Side-chain substitutions in a nanobody modelled against a Sphingopyxis Hpt domain

The surface covered by the binder was a largely helical patch on an Hpt domain-containing protein from Sphingopyxis, where hydrophobic side chains lay among polar and charged ones. The binder was a nanobody of 119 residues. All structures and binding effects described here came from computation, and none was measured.

Target sequence: MSRDLRVAFIESARELADLMRRARCDANWLVAAERLKSLSATFGIIPLIQLAEEAMSGVPGDPVVLREINALVESID

Starting nanobody: QVQLQESGGGLVQAGGSLRLSCAASGTDVSRNDMGWYRQAPGKQREWVAGIFKTGKKMYADFVKGRFTISRDNAKNTVFLQMNSLKPEDTAVYYCNRGIFLISGEDGPWGKGTQVTVSS

Co-folded model of the target and the binder:
């Protein structure tokens, strides 16, 4: 993955994680998580696909899965 | 300076088991998400398993149920218990910080440890 693509991915993933954090309803949580899954699949980031799937199948607004998503996104160099 | 040393590989028959070790220096495994990766000849390096600093464990679909990642913070070491091995698991196995696939140019990769599974 080129540096430009990595930067674009990181910025998009942060935006989607922030949308999940700020979601005001279950539907908005699910839409943002689904978009994060799609983004992660496009770039082949398998553990983030799995975390997004956990967010979609679990309790909307789950602070544990959101914290794990943010931690993974911030570990990408 | 971070250094990672993989060990525990070897030759095993299909159905057998191996336990891989990743000894770390220059970083604390308890403060990092840690991952196992593998690379077979002529293939790209692929993520196998990860353990978050919180202790959460994650696995690639192809190894779920057969492999278990763990860590011993006192020994600053991460493990991969591999059971029910298949010839398709033959590869050099590496550990690294993080739990996702990054470009192979980044981060310190060790020499890895060869796992060979005979049919």
């Amino acid at each position: 993955m080129s540096r430009d693509l990595r930067v674009a991915f990181i910025e998009s993933a942060r935006e989607l994680a922030d949308l999940m954090r700020r979601a005001r309803c279950d539907a908005n949580w699910l839409v943002a998580a689904e978009r994060l899954k799609s983004l992660s699949a496009t770039f082949g980031i398998i553990p983030l696909i799995q975390l997004a799937e956990e967010a979609m199948s679990g309790v909307p607004g789950d602070p544990v899965v959101l914290r794990e998503i943010n931690a993974l996104v911030e570990s990408i160099d | 300076q971070v250094q990672l040393q993989e060990s525990g590989g070897g030759l095993v028959q299909a159905g057998g088991s191996l336990r891989l070790s990743c000894a770390a220096s220059g970083t604390d495994v308890s403060r990092n998400d840690m991952g196992w990766y593998r690379q077979a000849p002529g293939k790209q390096r692929e993520w196998v398993a990860g353990i978050f600093k919180t202790g959460k464990k994650m696995y690639a679909d192809f190894v779920k149920g057969r492999f278990t990642i763990s860590r011993d913070n006192a020994k600053n070491t991460v493990f991969l218990q591999m059971n029910s091995l298949k010839p398709e698991d033959t590869a050099v196995y590496y550990c690294n910080r993080g739990i996702f696939l990054i470009s192979g140019e980044d981060g310190p990769w060790g020499k890895g440890t060869q796992v060979t599974v005979s049919s």

Residues were numbered sequentially along each chain, without an antibody numbering scheme. At the outset, the binder's framework residue Trp47 lay against target Ile46 and Pro47, CDR2 covered target residues from Pro47 to Glu68, and CDR3 reached Arg6, Ile45, Pro47, Leu72 and Ile76. Each variant was built on and compared with the parent, meaning the best design at that point.

The first variant changed binder Phe52 to Tyr in CDR2, where the phenyl ring rested on target Leu51 and Glu68. With this substitution, predicted binding weakened sharply. No reliable binding arrangement emerged, suggesting that the site lacked room or a hydrogen-bonding partner for the added hydroxyl. The starting design remained the parent.

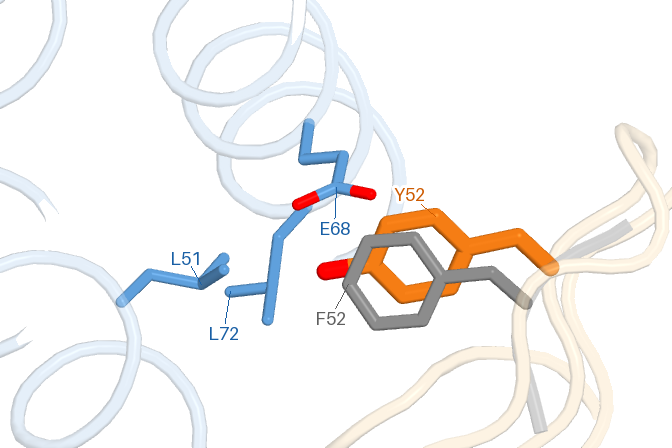
Phe52 to Tyr near target Leu51, Glu68 and Leu72, with the old side chain gray, the new one orange and target residues blue. Dashes in these pictures mark polar contacts in a single prediction; the text counts only contacts that most of the models share.

Binder Leu101, a CDR3 residue with no consistent target contact, was changed to Thr. This probably left the binder holding the target more tightly. Thr101 made no lasting contact either, but neighbouring Ile102 now reached target Ile76, so the smaller, β-branched residue may have acted through the shape of the loop. This variant became the parent.

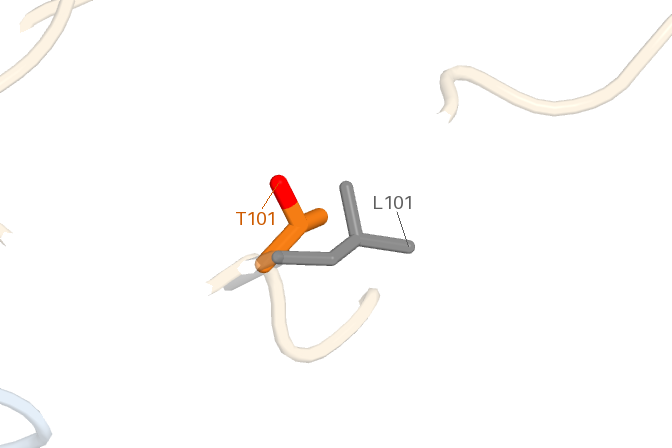
Leu101 to Thr, with no target residue close enough to be drawn.

Binder Phe52 to Lys was combined with Glu105 to Asp. In this parent Phe52 lay against target Glu68 and Ala71, while Glu105 in CDR3 had no regular partner. Where these substitutions were made, computed affinity fell steeply, and both were discarded. The binder could not be placed with confidence. Lysine might complement Glu68 in charge, but it lacks the ring's flat nonpolar face; a contribution from Asp105 could not be excluded.

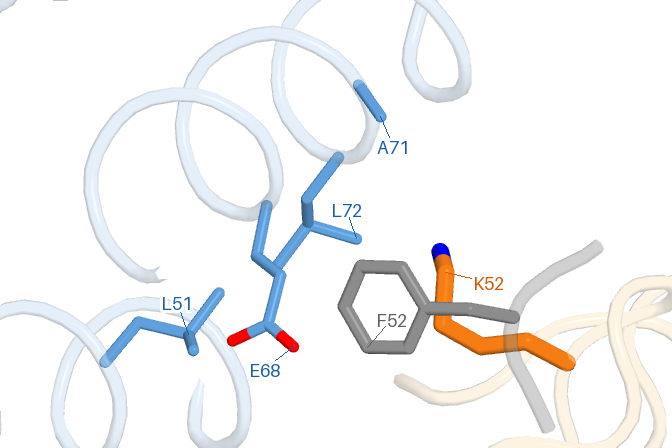
Phe52 to Lys, shown with target Leu51, Glu68, Ala71 and Leu72.

The same binder positions, one touching Glu68 and Ala71 and the other free, were changed from Phe52 to His and Glu105 to Thr. In terms of binding, the pair presumably made the nanobody far inferior to the parent, which was retained. The model gave no dependable complex. Histidine keeps a ring, but a smaller and more polar one, which may have suited the site poorly if position 52 was responsible.

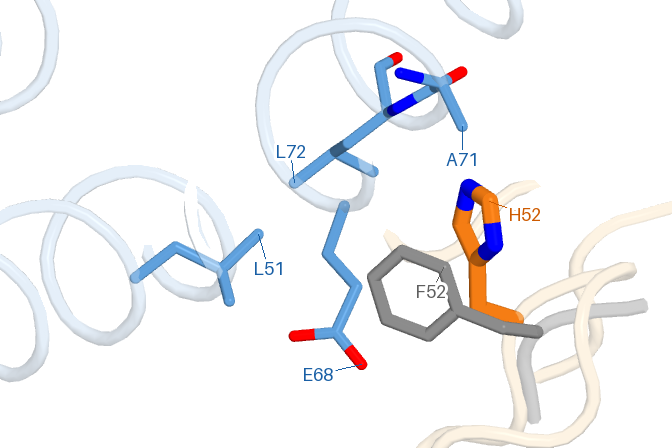
Phe52 to His beside target Leu51, Glu68, Ala71 and Leu72.

Another variant paired binder Phe52 to Leu with Tyr59 to Pro. Phe52 contacted target Glu68 and Ala71, and the backbone of Tyr59 hydrogen-bonded to target Gln50. The binding outlook was likely negative, and the parent stood. Leu52 kept Glu68 but lost Ala71, while Pro59 preserved the backbone bond. Nearby, binder Met58 left Gln50 as Trp47 reached it, Lys56 met Leu51, and Asp33 bonded to Ser75. Leucine's hydrophobicity may have sustained a defined complex, although the cost could have come from either the missing ring or the rigid proline.

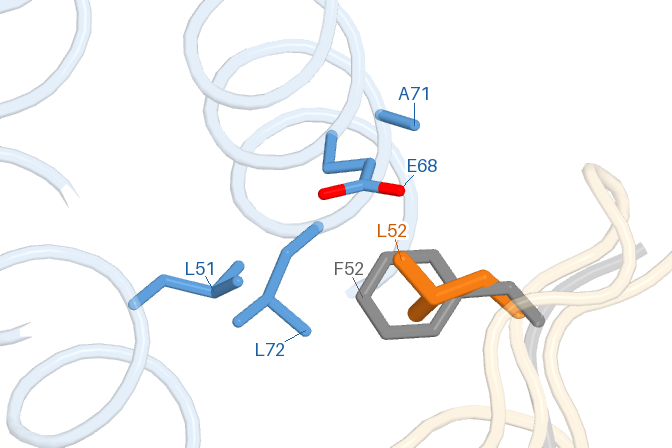
Phe52 to Leu, with target Leu51, Glu68, Ala71 and Leu72.

Binder Ile99 in CDR3, which leaned on target Leu72, was changed to Tyr. When it came to this substitution, modelled binding got worse, and Ile99 was kept. Tyr99 touched Pro47 as well as Leu72, so the contacts alone did not explain the decline. A bulky ring may have fitted less comfortably than a compact branched side chain.

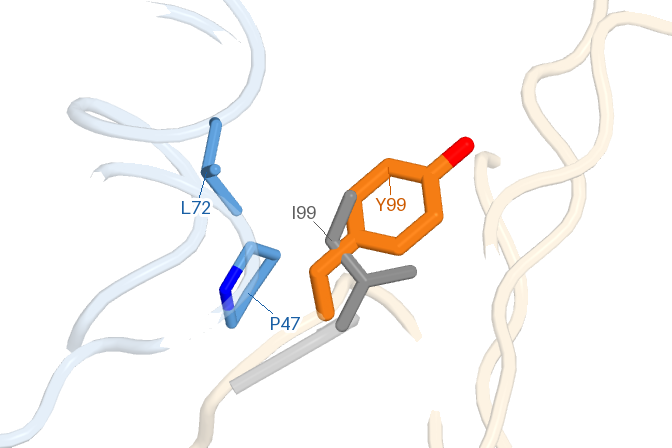
Ile99 to Tyr alongside target Pro47 and Leu72.

Binder Phe52 to Arg was introduced with Glu105 to Val, replacing the ring against target Glu68 and Ala71 and an acid with no stable contact. With these substitutions, expected binding weakened greatly, and neither was adopted. No convincing complex was obtained. As with lysine, a positive charge near Glu68 apparently offered no rescue, though the change at position 105 again clouded the interpretation.

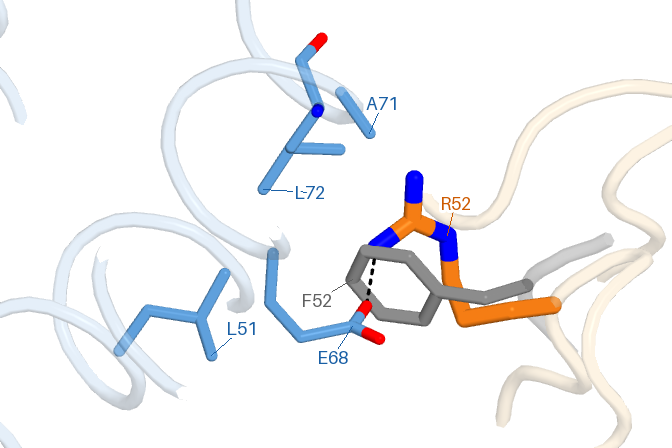
Phe52 to Arg among target Leu51, Glu68, Ala71 and Leu72.

Binder Glu105, still without a steady partner, was changed to Pro on its own. This probably left the binder holding the target far less tightly, so the parent was unchanged. Its position on the target became uncertain. Since there was no persistent contact to lose, proline's restricted backbone may have distorted CDR3. This also cautioned against blaming the earlier paired substitutions wholly on position 52.

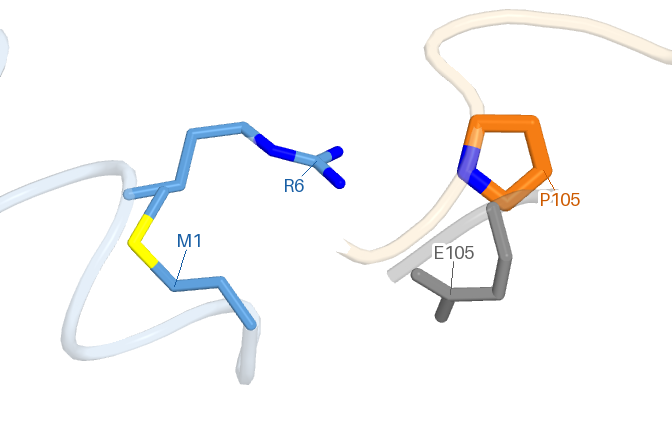
Glu105 to Pro, with the variant laid onto the parent's pose near target Met1 and Arg6.

Binder Ile102, which touched target Met1, Arg6, Ile45 and Ile76, was shortened to Val. Where this substitution was made, predicted affinity was essentially preserved, and the parent was not replaced. Val102 retained only Met1 and Arg6, while binder Glu105 formed a salt bridge with Arg6. Either the lost packing mattered little or the ion pair offset it.

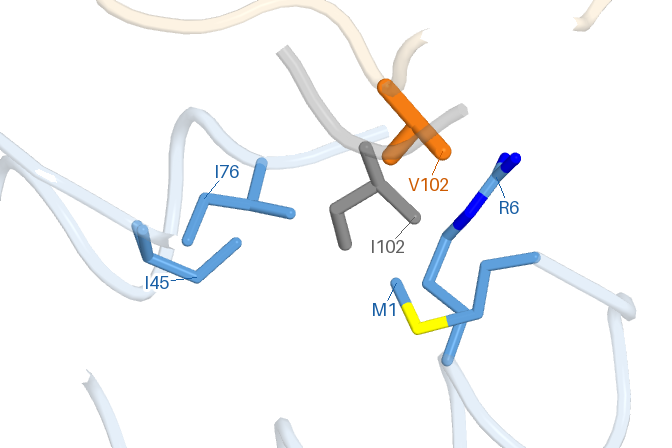
Ile102 to Val, shown with target Met1, Arg6, Ile45 and Ile76.

Binder Asp33 to Ile in CDR1 accompanied Ser103 to Phe in CDR3. Asp33 only grazed target Ala71, and Ser103 had no consistent contact. In terms of binding, this variant was presumably superior to the parent, and it took its place. Ile33 packed against Ala71 and Leu72, while Phe103 settled among target Leu5, Arg6, Phe9 and Phe43 and made a backbone hydrogen bond to Ser2. Binder Ile102 exchanged Met1 and Ile76 for Phe43, and Glu105 paired with Arg6. Both substitutions covered nonpolar surface, a plausible source of the gain, but their shares could not be separated.

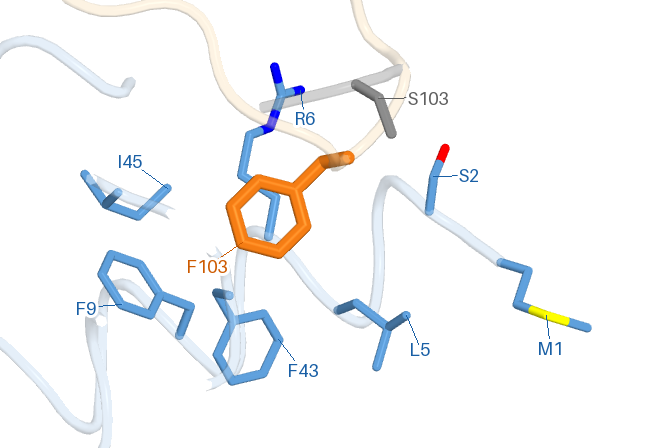
Ser103 to Phe, with target Met1, Ser2, Leu5, Arg6, Phe9, Phe43 and Ile45.

Binder Phe100, which by now had no lasting contact with the target, was changed to Gln. The binding outlook was likely positive, and the substitution was carried forward. Gln100 merely brushed target Asp77, but binder Ile99 gained a backbone-to-backbone hydrogen bond with Ser75, while the Ile102 contact with Phe43 and the Glu105 salt bridge disappeared. Replacing an unused ring with a polar group may have let CDR3 lie more favourably along the target's C-terminal end.

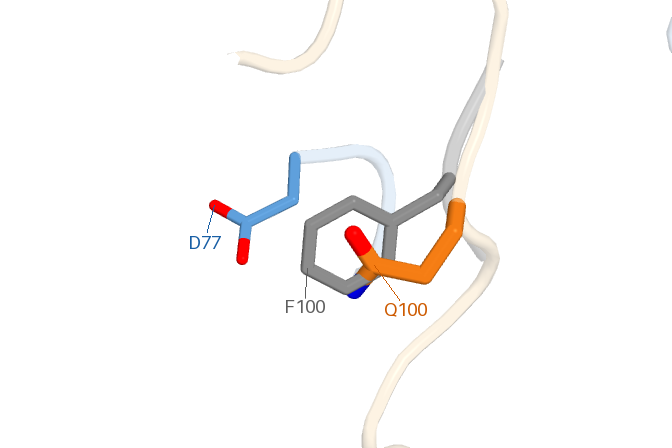
Phe100 to Gln near target Asp77.

Binder Ile33 to Asp was combined with Tyr59 to Leu. Ile33 covered target Ala71 and Leu72, and Tyr59 bonded to Gln50 through its backbone. When it came to this pair, computed binding got much worse, and both were rejected. Leu59 kept the backbone bond, whereas Asp33 traded the packing for a hydrogen bond to Ser75. Binder Lys56 gained Leu51, but Phe52 lost Glu68 and Ile99 lost its backbone pairing with Ser75. A charge beside nonpolar surface was a plausible cause, although losing the Tyr59 ring may also have mattered.

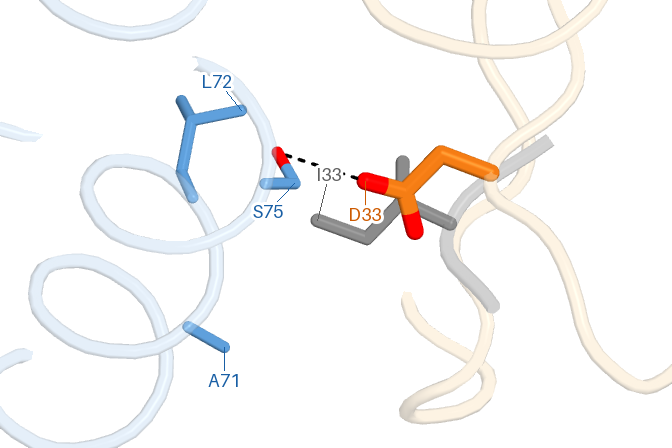
Ile33 to Asp beside target Ala71, Leu72 and Ser75.

Binder Ile99 to Val was made together with Glu105 to Gly. Ile99 lay against target Pro47 and Leu72 and paired with the backbone of Ser75 and Asp77, while Glu105 had no regular partner. With these substitutions, predicted binding improved, giving a new parent. Val99 kept those interactions and added Ile76, and binder Thr101 gained hydrogen bonds to the Asp77 backbone. Gly105 made no steady contact. A smaller side chain at 99, greater flexibility at 105, or both may have let the loop sit closer.

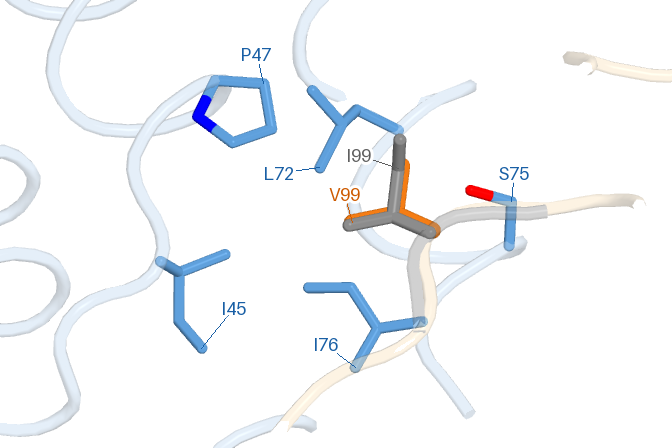
Ile99 to Val among target Ile45, Pro47, Leu72, Ser75 and Ile76.

Binder Lys56 in CDR2, which formed salt bridges with target Glu54 and Glu68, was changed to His. This probably left the binder holding the target less tightly, and the lysine stayed. His56 packed against and hydrogen-bonded to Glu68, but both salt bridges were gone. Shorter and mostly uncharged, histidine seemed unable to span the acidic pair.

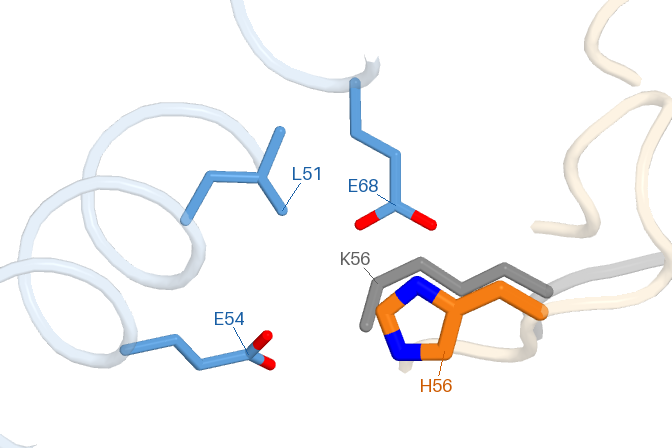
Lys56 to His, with target Leu51, Glu54 and Glu68.

Binder Thr101 was changed to Arg. The threonine now nestled against target Ile45 and Ile76 and hydrogen-bonded to the Asp77 backbone. Where this substitution was made, modelled affinity dropped markedly, and it was set aside. Arg101 held no steady contact, and although binder Phe103 gained Ile45, Val99 and Gly104 lost their backbone pairing with the target. The long, charged side chain probably could not fit the snug site and displaced the loop.

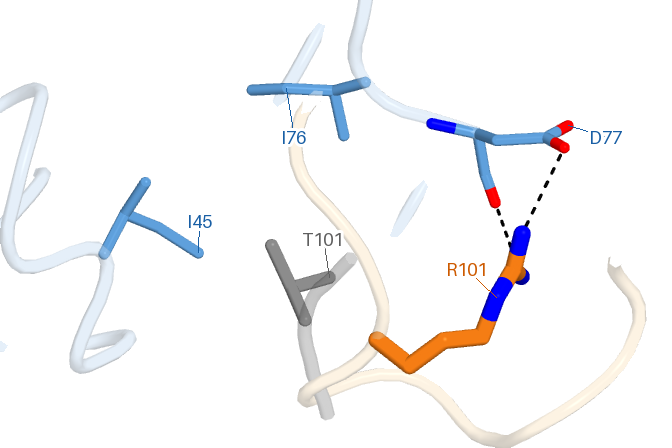
Thr101 to Arg near target Ile45, Ile76 and Asp77.

Binder Phe103 to Leu was paired with Gly104 to Gln. Phe103 contacted target Leu5, Arg6, Phe9 and Phe43, and Gly104 paired with the Asp77 backbone. In terms of binding, the variant was presumably far inferior to the parent, which was kept. Leu103 exchanged Leu5 for Met1, Gln104 only skimmed Arg6 and Asp77, and binder Thr101 lost its hold on Ile76 and Asp77. The loop may have needed glycine's backbone freedom, the aromatic ring, or both.

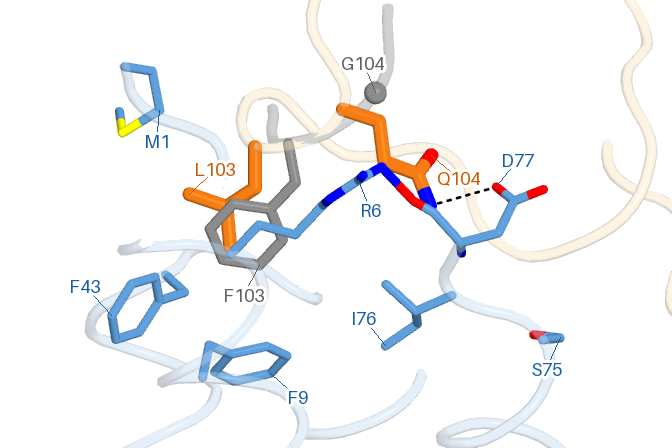
Phe103 to Leu and Gly104 to Gln, with target Met1, Arg6, Phe9, Phe43, Ser75, Ile76 and Asp77.

The best design overall therefore carried Asp33 to Ile, Ile99 to Val, Phe100 to Gln, Leu101 to Thr, Ser103 to Phe and Glu105 to Gly. It was predicted to bind far better than the starting nanobody, with a confidently modelled interface.

Final nanobody: QVQLQESGGGLVQAGGSLRLSCAASGTDVSRNIMGWYRQAPGKQREWVAGIFKTGKKMYADFVKGRFTISRDNAKNTVFLQMNSLKPEDTAVYYCNRGVQTIFGGDGPWGKGTQVTVSS

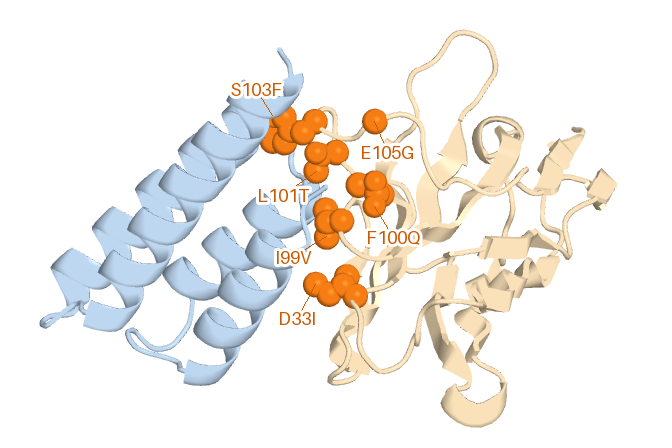
The final complex, with the target pale blue, the binder pale orange and side chains that differ from the start as orange spheres.

The predictions favoured nonpolar cover of the target's hydrophobic surface: binder Ile33 on Ala71 and Leu72, Phe52 on Glu68 and Leu72, and Phe103 among Leu5, Arg6, Phe9 and Phe43. Binder Trp47 and Met58, never varied, covered the region around Pro47 and Gln50, beside the backbone bond from Tyr59. The target's Glu54 and Glu68 were best met by a long, positive side chain at binder position 56. Along target Ser75 to Asp77, the models preferred compact Val99 and Thr101, polar Gln100 and flexible Gly104, with CDR3 pairing backbone to backbone, while position 102 tolerated either Ile or Val. They argued against tyrosine at 52 or 99, histidine at 56, arginine at 101 and proline at 105. Less certainly, because the substitutions came in pairs, they also disfavoured other replacements of Phe52, an acid at 33, and replacing Tyr59, Phe103 or Gly104.